# A minibinder against a DUF2750 domain protein

A loop methionine stands out on this site of the DUF2750 domain-containing protein from Ignavibacteriota. Side chains from a helix and all three strands of a 68-residue starting minibinder gathered around it, while the target's aromatic rings, aspartates and exposed backbone offered further partners on either side. The structures described here were modeled, and every binding outcome is a prediction drawn from those models rather than a measurement.

Target sequence: MTSADISHLVREQITLITAEDRALALMDYLVEPELHIRTWNYGPEEFQCWVVARADMGQWILIYAEEGFSDSWGIVCETDSDLGMDSQWFTTLDDAFVAAFWTGPLPPGYEVN

Starting binder: MKKVGPKEAEKQEKKQFKEAKKLAIELGLDEMEFIQELILSDGTILRFRMRISRFLGRIFRFRVIEQL

In silico complex, binder last:
């Protein structure tokens, strides 16, 4: 996959967001997709993690990883070079954004429990 | 090197995270530490001190504090 492929995926994910204010907020966090290879702490695996969003001040970033986990959109700490027991994975970019950065109303049906 | 695959680790994590979240809700806590175990393929048990917290009082997020 290329950075352009990831940008296309991100644009598609944003079209799924029906709340215009949340979609606009997410756009403010987007960065040009950047590939970071992260190592698995508990085995030989490596993951192609595309950074797609970050805050100006903070350690949490949103990534896309096509393979390795049950879902492809993740929240990880920017300063880590590995993946371990504290990455969170989400079906959609919107779900990851809500969990990482969104301060407005939760989407209907978002799993908070 | 002792190991466990990412999908098996994720399965073990989700079970323990669900239990920790339930307890934090029952106790009315916005933040709680708990011990998470990871069972490797050879039966070795790794242990982690974890923090579960509510992001802005809303959504649980978790972090490894240290490996024990």
């Amino acid at each position: 996959m290329t950075s352009a492929d990831i940008s296309h995926l991100v644009r598609e994910q944003i079209t799924l967001i029906t709340a215009e204010d949340r979609a606009l907020a997410l756009m403010d966090y987007l960065v040009e997709p950047e590939l970071h290879i992260r190592t698995w702490n508990y085995g030989p695996e490596e993951f192609q993690c595309w950074v797609v969003a970050r805050a100006d001040m903070g350690q949490w970033i949103l990534i896309y990883a096509e393979e390795g986990f049950s879902d492809s959109w993740g929240i990880v700490c920017e300063t880590d070079s590995d993946l371990g027991m504290d990455s969170q994975w989400f079906t959609t970019l919107d779900d990851a954004f809500v969990a990482a950065f969104w301060t407005g109303p939760l989407p209907p049906g978002y799993e908070v429990n | 090197m002792k190991k466990v695959g990412p999908k098996e680790a994720e399965k073990q994590e989700k079970k323990q995270f669900k239990e920790a979240k339930k307890l934090a809700i029952e106790l009315g806590l916005d933040e709680m530490e708990f011990i998470q175990e990871l069972i490797l393929s050879d039966g070795t048990i790794l242990r982690f001190r974890m923090r579960i917290s509510r992001f802005l009082g809303r959504i649980f997020r978790f972090r490894v504090i240290e490996q024990l």

Each mutant was made from, and compared with, the best design so far, called the baseline.

## 1. G5S and K21R

Against the target, the G5S/K21R mutant was predicted to perform on par with the baseline. Binder loop position 5 only grazed target W40 and E45 as either residue. In the helix, arginine reproduced lysine's packing and backbone hydrogen bond with target N113, as suits an exchange between long cationic side chains. Neither substitution was kept.

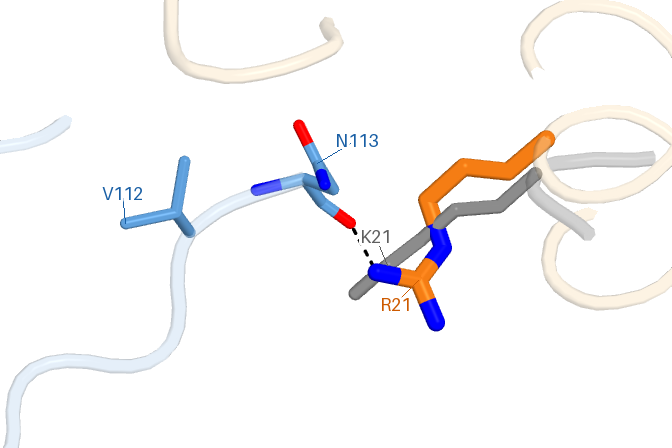
K21R beside target V112 and N113, with the old side chain gray, the new one orange and target residues blue. The close-ups each come from a single predicted structure, whose polar contacts are dashed; the text goes by what most predictions agree on, which may be fewer bonds.

## 2. K3Y and V4I

Applied to this binder, K3Y with V4I was predicted to be neutral for binding. The tyrosine lay against target G43, P44 and E45 and hydrogen-bonded to E45, where lysine had made only glancing contact. Next along the binder loop, isoleucine preserved valine's bonds to target W40 and Y42, which use the binder's main chain. The baseline stayed unchanged.

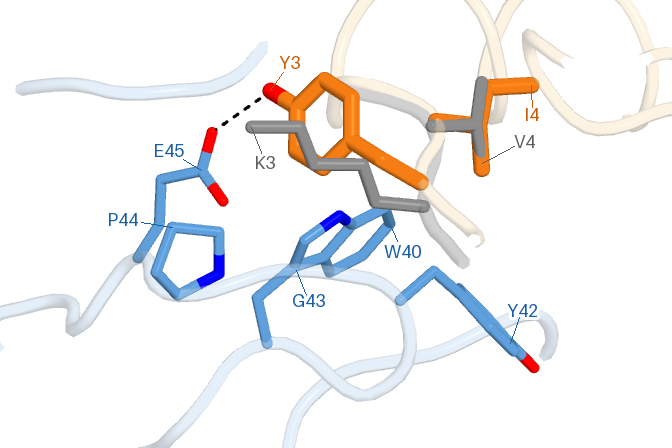
K3Y and V4I with target W40, Y42, G43, P44 and E45.

## 3. E13A and F17R

For the E13A/F17R mutant, binding was expected to be stronger than the baseline's. In the binder helix, F17 had lacked a lasting partner, whereas arginine, a long hydrogen-bond donor, reached the backbone of target S87. Alanine gave up most of E13's contact with target M85, and binder M50 now packed against that methionine. Either change could have helped, and both were carried forward.

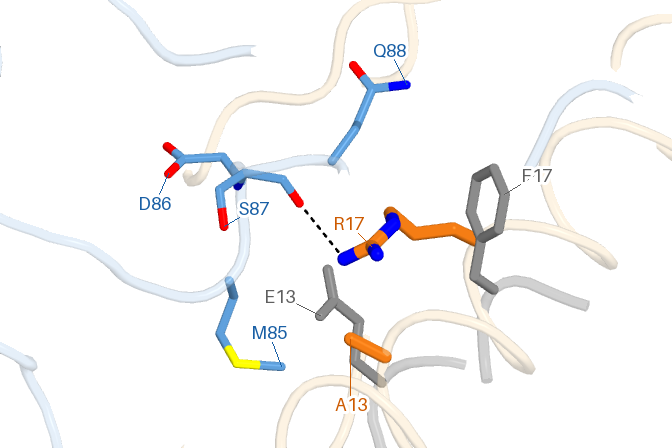
E13A and F17R near target M85, D86, S87 and Q88.

## 4. Q36H and V64D

The Q36H/V64D mutant performed worse than the baseline in the prediction. On the binder's third strand, V64 had packed against target M85 and D86 and bonded to D86 through its backbone. Aspartate lost these contacts and brought a negative charge close to D86, a likely source of repulsion. Histidine on the first strand still touched M85 but lost glutamine's bond to its backbone. The pair was discarded.

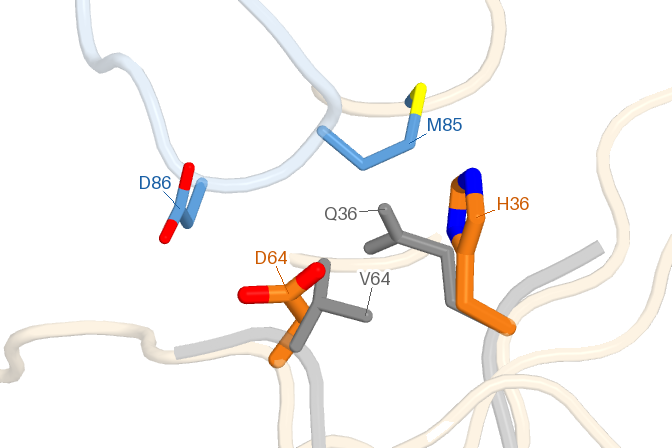
V64D and Q36H beside target M85 and D86.

## 5. K2R and G5S

K2R with G5S was predicted to be beneficial for binding. Both positions lie in the binder's opening loop, where R2 merely brushed target Y42 and S5 brushed target W40, much as their predecessors had. The contacts do not explain the gain. Both substitutions entered the baseline.

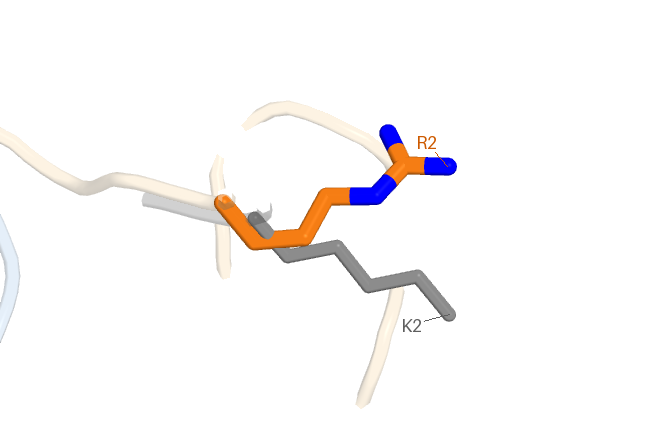
K2R, with no target residue close enough to be drawn.

## 6. K21R and L56K

With K21R and L56K, binding was expected to be weaker than the baseline's. Binder position 21 traded a faint contact with target Q88 for packing on target N113, while loop position 56 rested on target T103 as before. Elsewhere, binder K3 and P6 lost packing on target G43 and G68, and binder Q36 lost its bond to the target M85 backbone, so the cost may have been indirect. Neither change was retained.

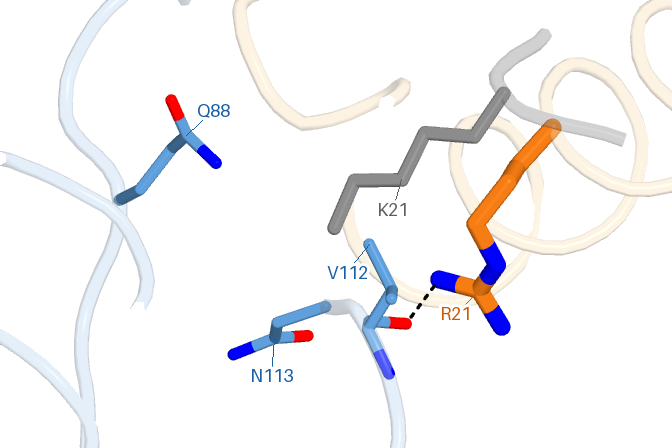
K21R among target Q88, V112 and N113.

## 7. R17Y and F62W

Against the target, the R17Y/F62W mutant was predicted to perform worse than the baseline. Binder R17 had bonded to the backbone of both target M85 and S87, but tyrosine reached only M85. On the third strand, tryptophan kept phenylalanine's packing on target D86 and Q88 and added a bond to the M85 backbone. Losing arginine's bridge may have outweighed that addition, although the larger ring could also have carried a cost. The baseline stood.

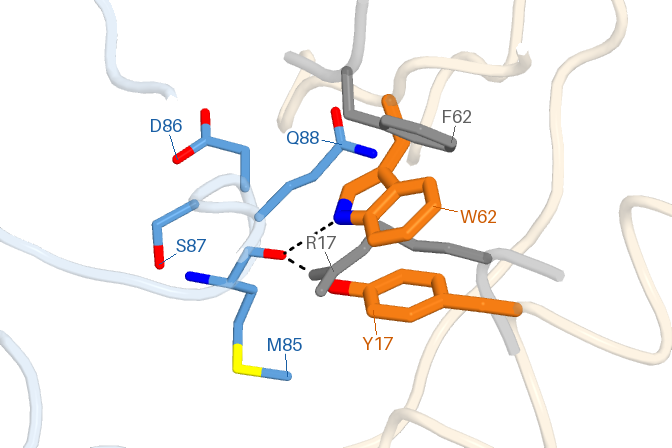
F62W and R17Y with target M85, D86, S87 and Q88.

## 8. R17Y and R63Y

Applied together, R17Y and R63Y were predicted to be detrimental to binding. On the binder's third strand, R63 had lain against target W60 and C77 while forming salt bridges with target D80 and D86. Tyrosine kept only the W60 contact, and binder Y17 found no stable partner. Removing a cation from this acidic patch probably contributed, and the mutant was dropped.

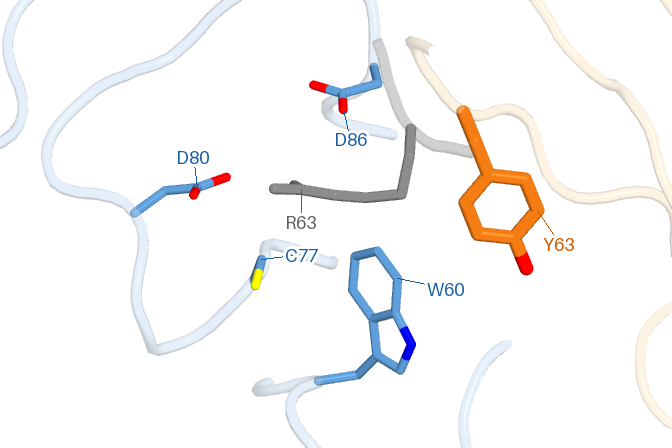
R63Y near target W60, C77, D80 and D86.

## 9. K18A and R61E

For the K18A/R61E mutant, binding was expected to be far weaker than the baseline's. Binder K18, in the helix, had made no consistent contact, whereas R61, on the third strand, had packed on target W60 and bonded to the backbone of target A100. Glutamate cannot donate that bond and may be poorly tolerated among nonpolar neighbors. This remains an inference, since the mutant could not be placed reliably on the target. It was not kept.

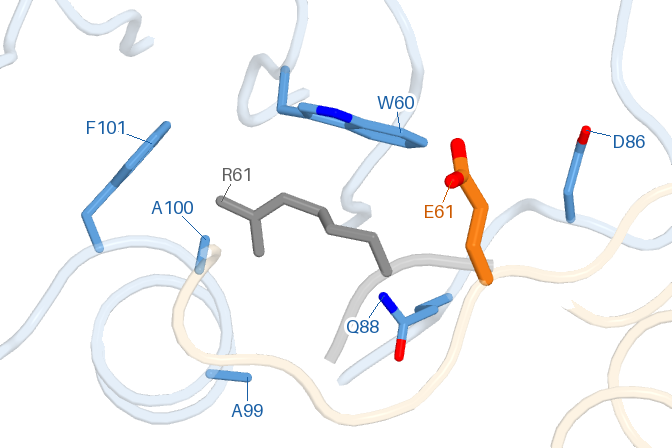
R61E laid onto the earlier design's pose, with target W60, D86, Q88, A99, A100 and F101.

## 10. L56K and R61M

The L56K/R61M mutant was predicted to perform better than the baseline. Methionine gave up arginine's hydrogen bond but packed against target W60, I75 and A100, suggesting that a flexible, uncharged chain suits this hydrophobic patch. Binder I59 also gained contact with A100, while K56 stayed on target T103. The contacts point toward R61M, but no mutant isolated it. Both substitutions were carried forward.

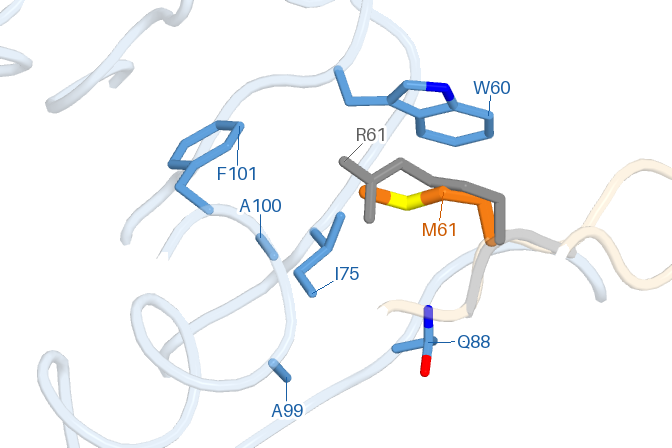
R61M among target W60, I75, Q88, A99, A100 and F101.

## 11. K21R and F55V

K21R with F55V was predicted to hinder binding. In this baseline, binder K21 hydrogen-bonded to target Q88 as well as contacting target V112 and N113. Arginine bonded to the backbone of V112 and N113 but let go of Q88. On the second strand, valine lost phenylalanine's light touch on target M57. Either loss may have mattered, and neither substitution was adopted.

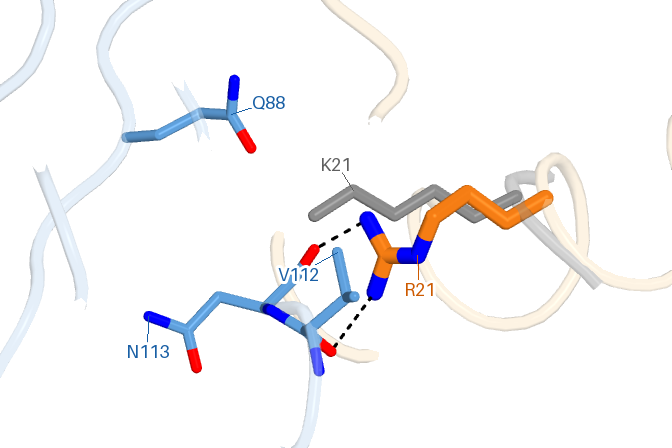
K21R with target Q88, V112 and N113.

## 12. K3Y and K21R

For the K3Y/K21R mutant, expected binding was far weaker than the baseline's. Binder Y3 again engaged target G43 through E45, but now at the expense of lysine's packing on target Y42. Binder R21 again lacked the bond to target Q88, and binder I59 slipped from target A100 and F101 to A99. Each substitution had earlier appeared in a neutral pair, so their effects probably depended on context. The baseline was retained.

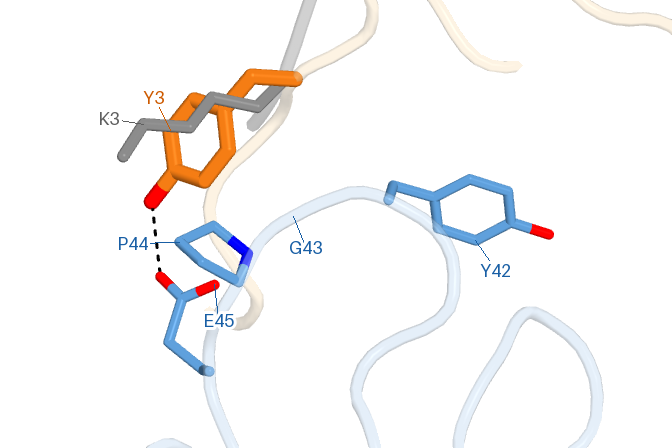
K3Y beside target Y42, G43, P44 and E45.

## 13. K21R and S53V

Against the target, the K21R/S53V mutant was computed to perform worse than the baseline. Position 53, on the binder's second strand, had no persistent target contact as either residue. Arginine kept only packing on target V112, without lysine's bonds to target Q88 and N113. The recurring loss at Q88 suggests that lysine fitted this baseline better, though K21R was never tested alone. The mutant was set aside.

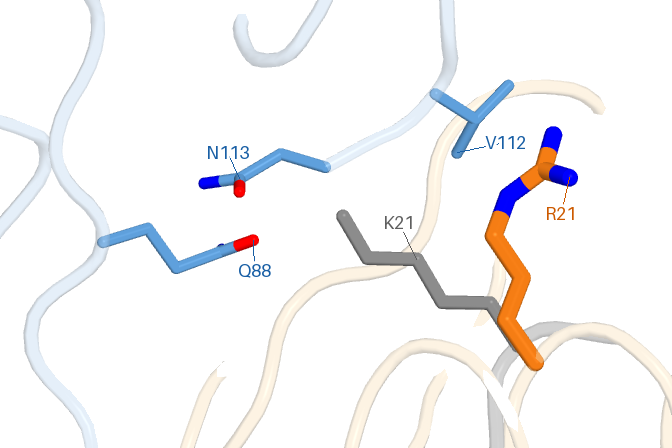
K21R near target Q88, V112 and N113.

## 14. Q36S and F62H

Applied to this binder, Q36S with F62H was predicted to be highly detrimental to binding. The short serine scarcely reached target M85, and histidine left phenylalanine's place on target D86 and Q88 for target W60. The binder shifted as a whole, its M50 losing M85 and its K14 losing a salt bridge to target D71. Thinner packing around M85 plausibly unsettled the interface, and neither change was kept.

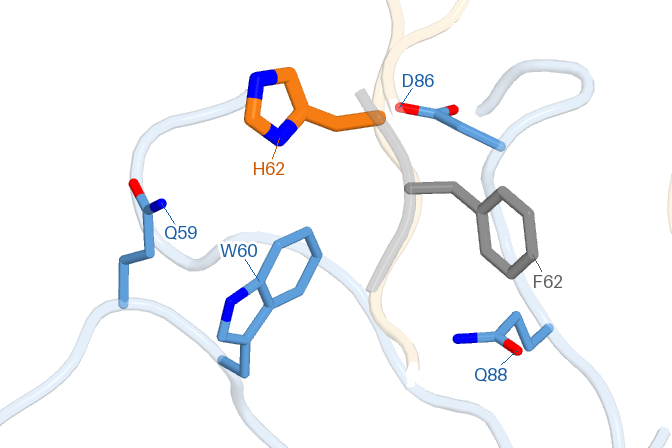
F62H with target Q59, W60, D86 and Q88.

## 15. V4Y and P6N

With V4Y and P6N, binding was expected to be weaker than the baseline's. Binder V4 had held its backbone against target W40 and Y42, but tyrosine, perhaps too bulky where isoleucine had fitted, lost those bonds. In the helix, P6 had nestled among target W40, E45, F47, G68 and F69. The more polar asparagine added a bond to W40 but packed only on W40 and F47. The pair was discarded.

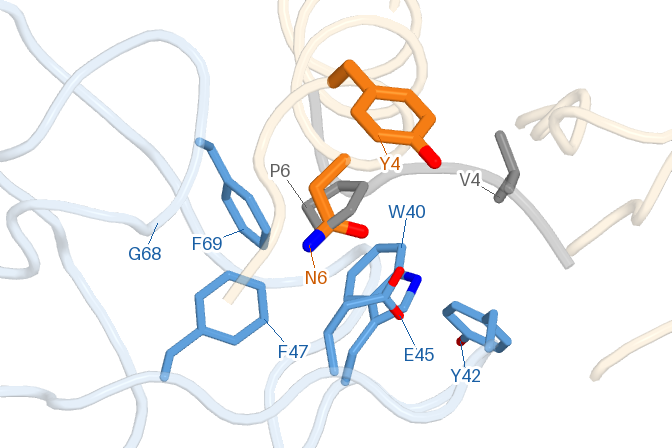
P6N and V4Y among target W40, Y42, E45, F47, G68 and F69.

## 16. L38M and F48I

The L38M/F48I mutant was predicted to perform far worse than the baseline. Binder L38 and F48, on the first and second strands, had each packed against both target Y42 and M85. The replacements were also hydrophobic, which suggests that shape mattered, either at the interface or within the binder's fold. No trustworthy arrangement of the complex emerged to settle this, and the baseline stood.

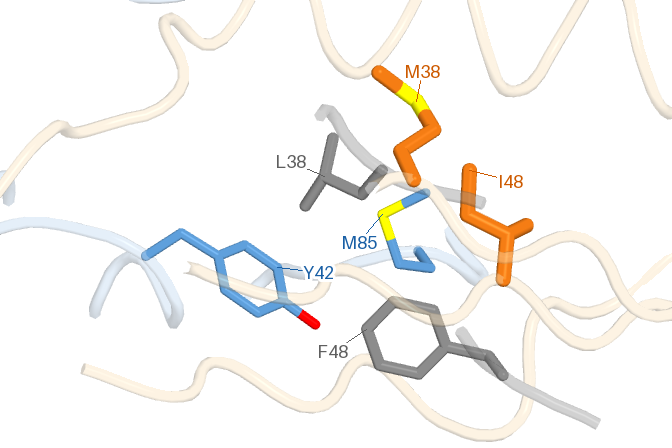
F48I and L38M laid onto the earlier design's pose, beside target Y42 and M85.

## 17. L46K and F62Y

L46K with F62Y was predicted to be strongly detrimental to binding. Lysine on the second strand still touched target Y42, but put a charge where leucine had offered a nonpolar surface. Binder Y62 packed on target Q88 and gained a backbone bond to it, yet lost target D86. Binder M50 and K14 again parted from target M85 and D71. Either substitution could have been responsible, and neither was kept.

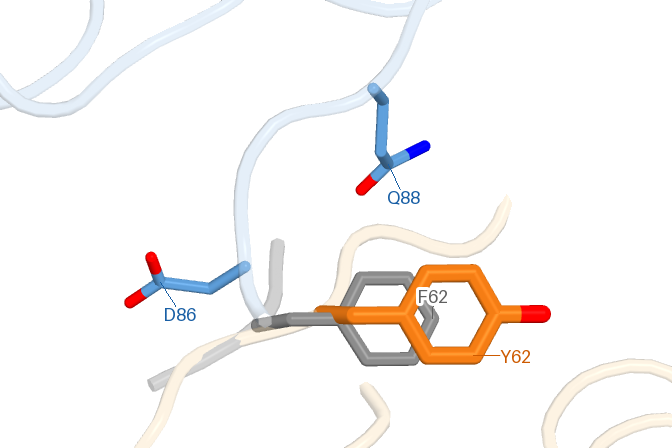
F62Y beside target D86 and Q88.

## The final design

The best design was mutant 10, which carried K2R, G5S, E13A, F17R, L56K and R61M. It was predicted to bind far better than the starting binder, and its interface was modeled with confidence.

Final sequence: MRKVSPKEAEKQAKKQRKEAKKLAIELGLDEMEFIQELILSDGTILRFRMRISRFKGRIFMFRVIEQL

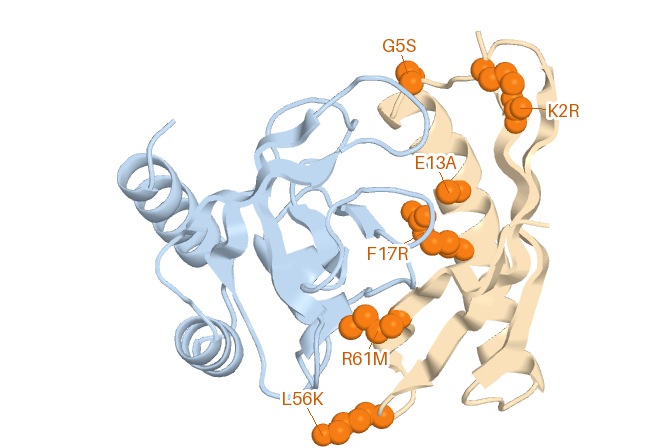
The final complex, with the target pale blue, the binder pale orange and side chains that differ from the start as orange spheres.

## What this target wants from a binder

The predictions favor a closely fitted, largely nonpolar surface over target Y42, M85 and D86, supplied by binder Q36, L38, L46, F48, M50, F62 and V64. On one side, they favor valine or isoleucine at binder position 4 and proline at 6, against the target's aromatic rings. On the other, they favor hydrophobic chains at binder positions 59 and 61, facing target W60, I75, A100 and F101.

Positive side chains are favored where they have specific partners: binder R17 with the target M85 and S87 backbone, K21 with target Q88 and N113, and R63 with target D80 and D86. Binder R58, never varied, held the target backbone from W102 to G104.

The predictions disfavored mutants with acids at binder positions 61 or 64, lysine at 46, tyrosine at 4, 17 or 63, reshaped side chains at 38 and 48, or other rings in place of F62. Because substitutions came in pairs, each preference is an inference, but added hydrogen bonds did not reliably improve predicted binding when existing packing was lost.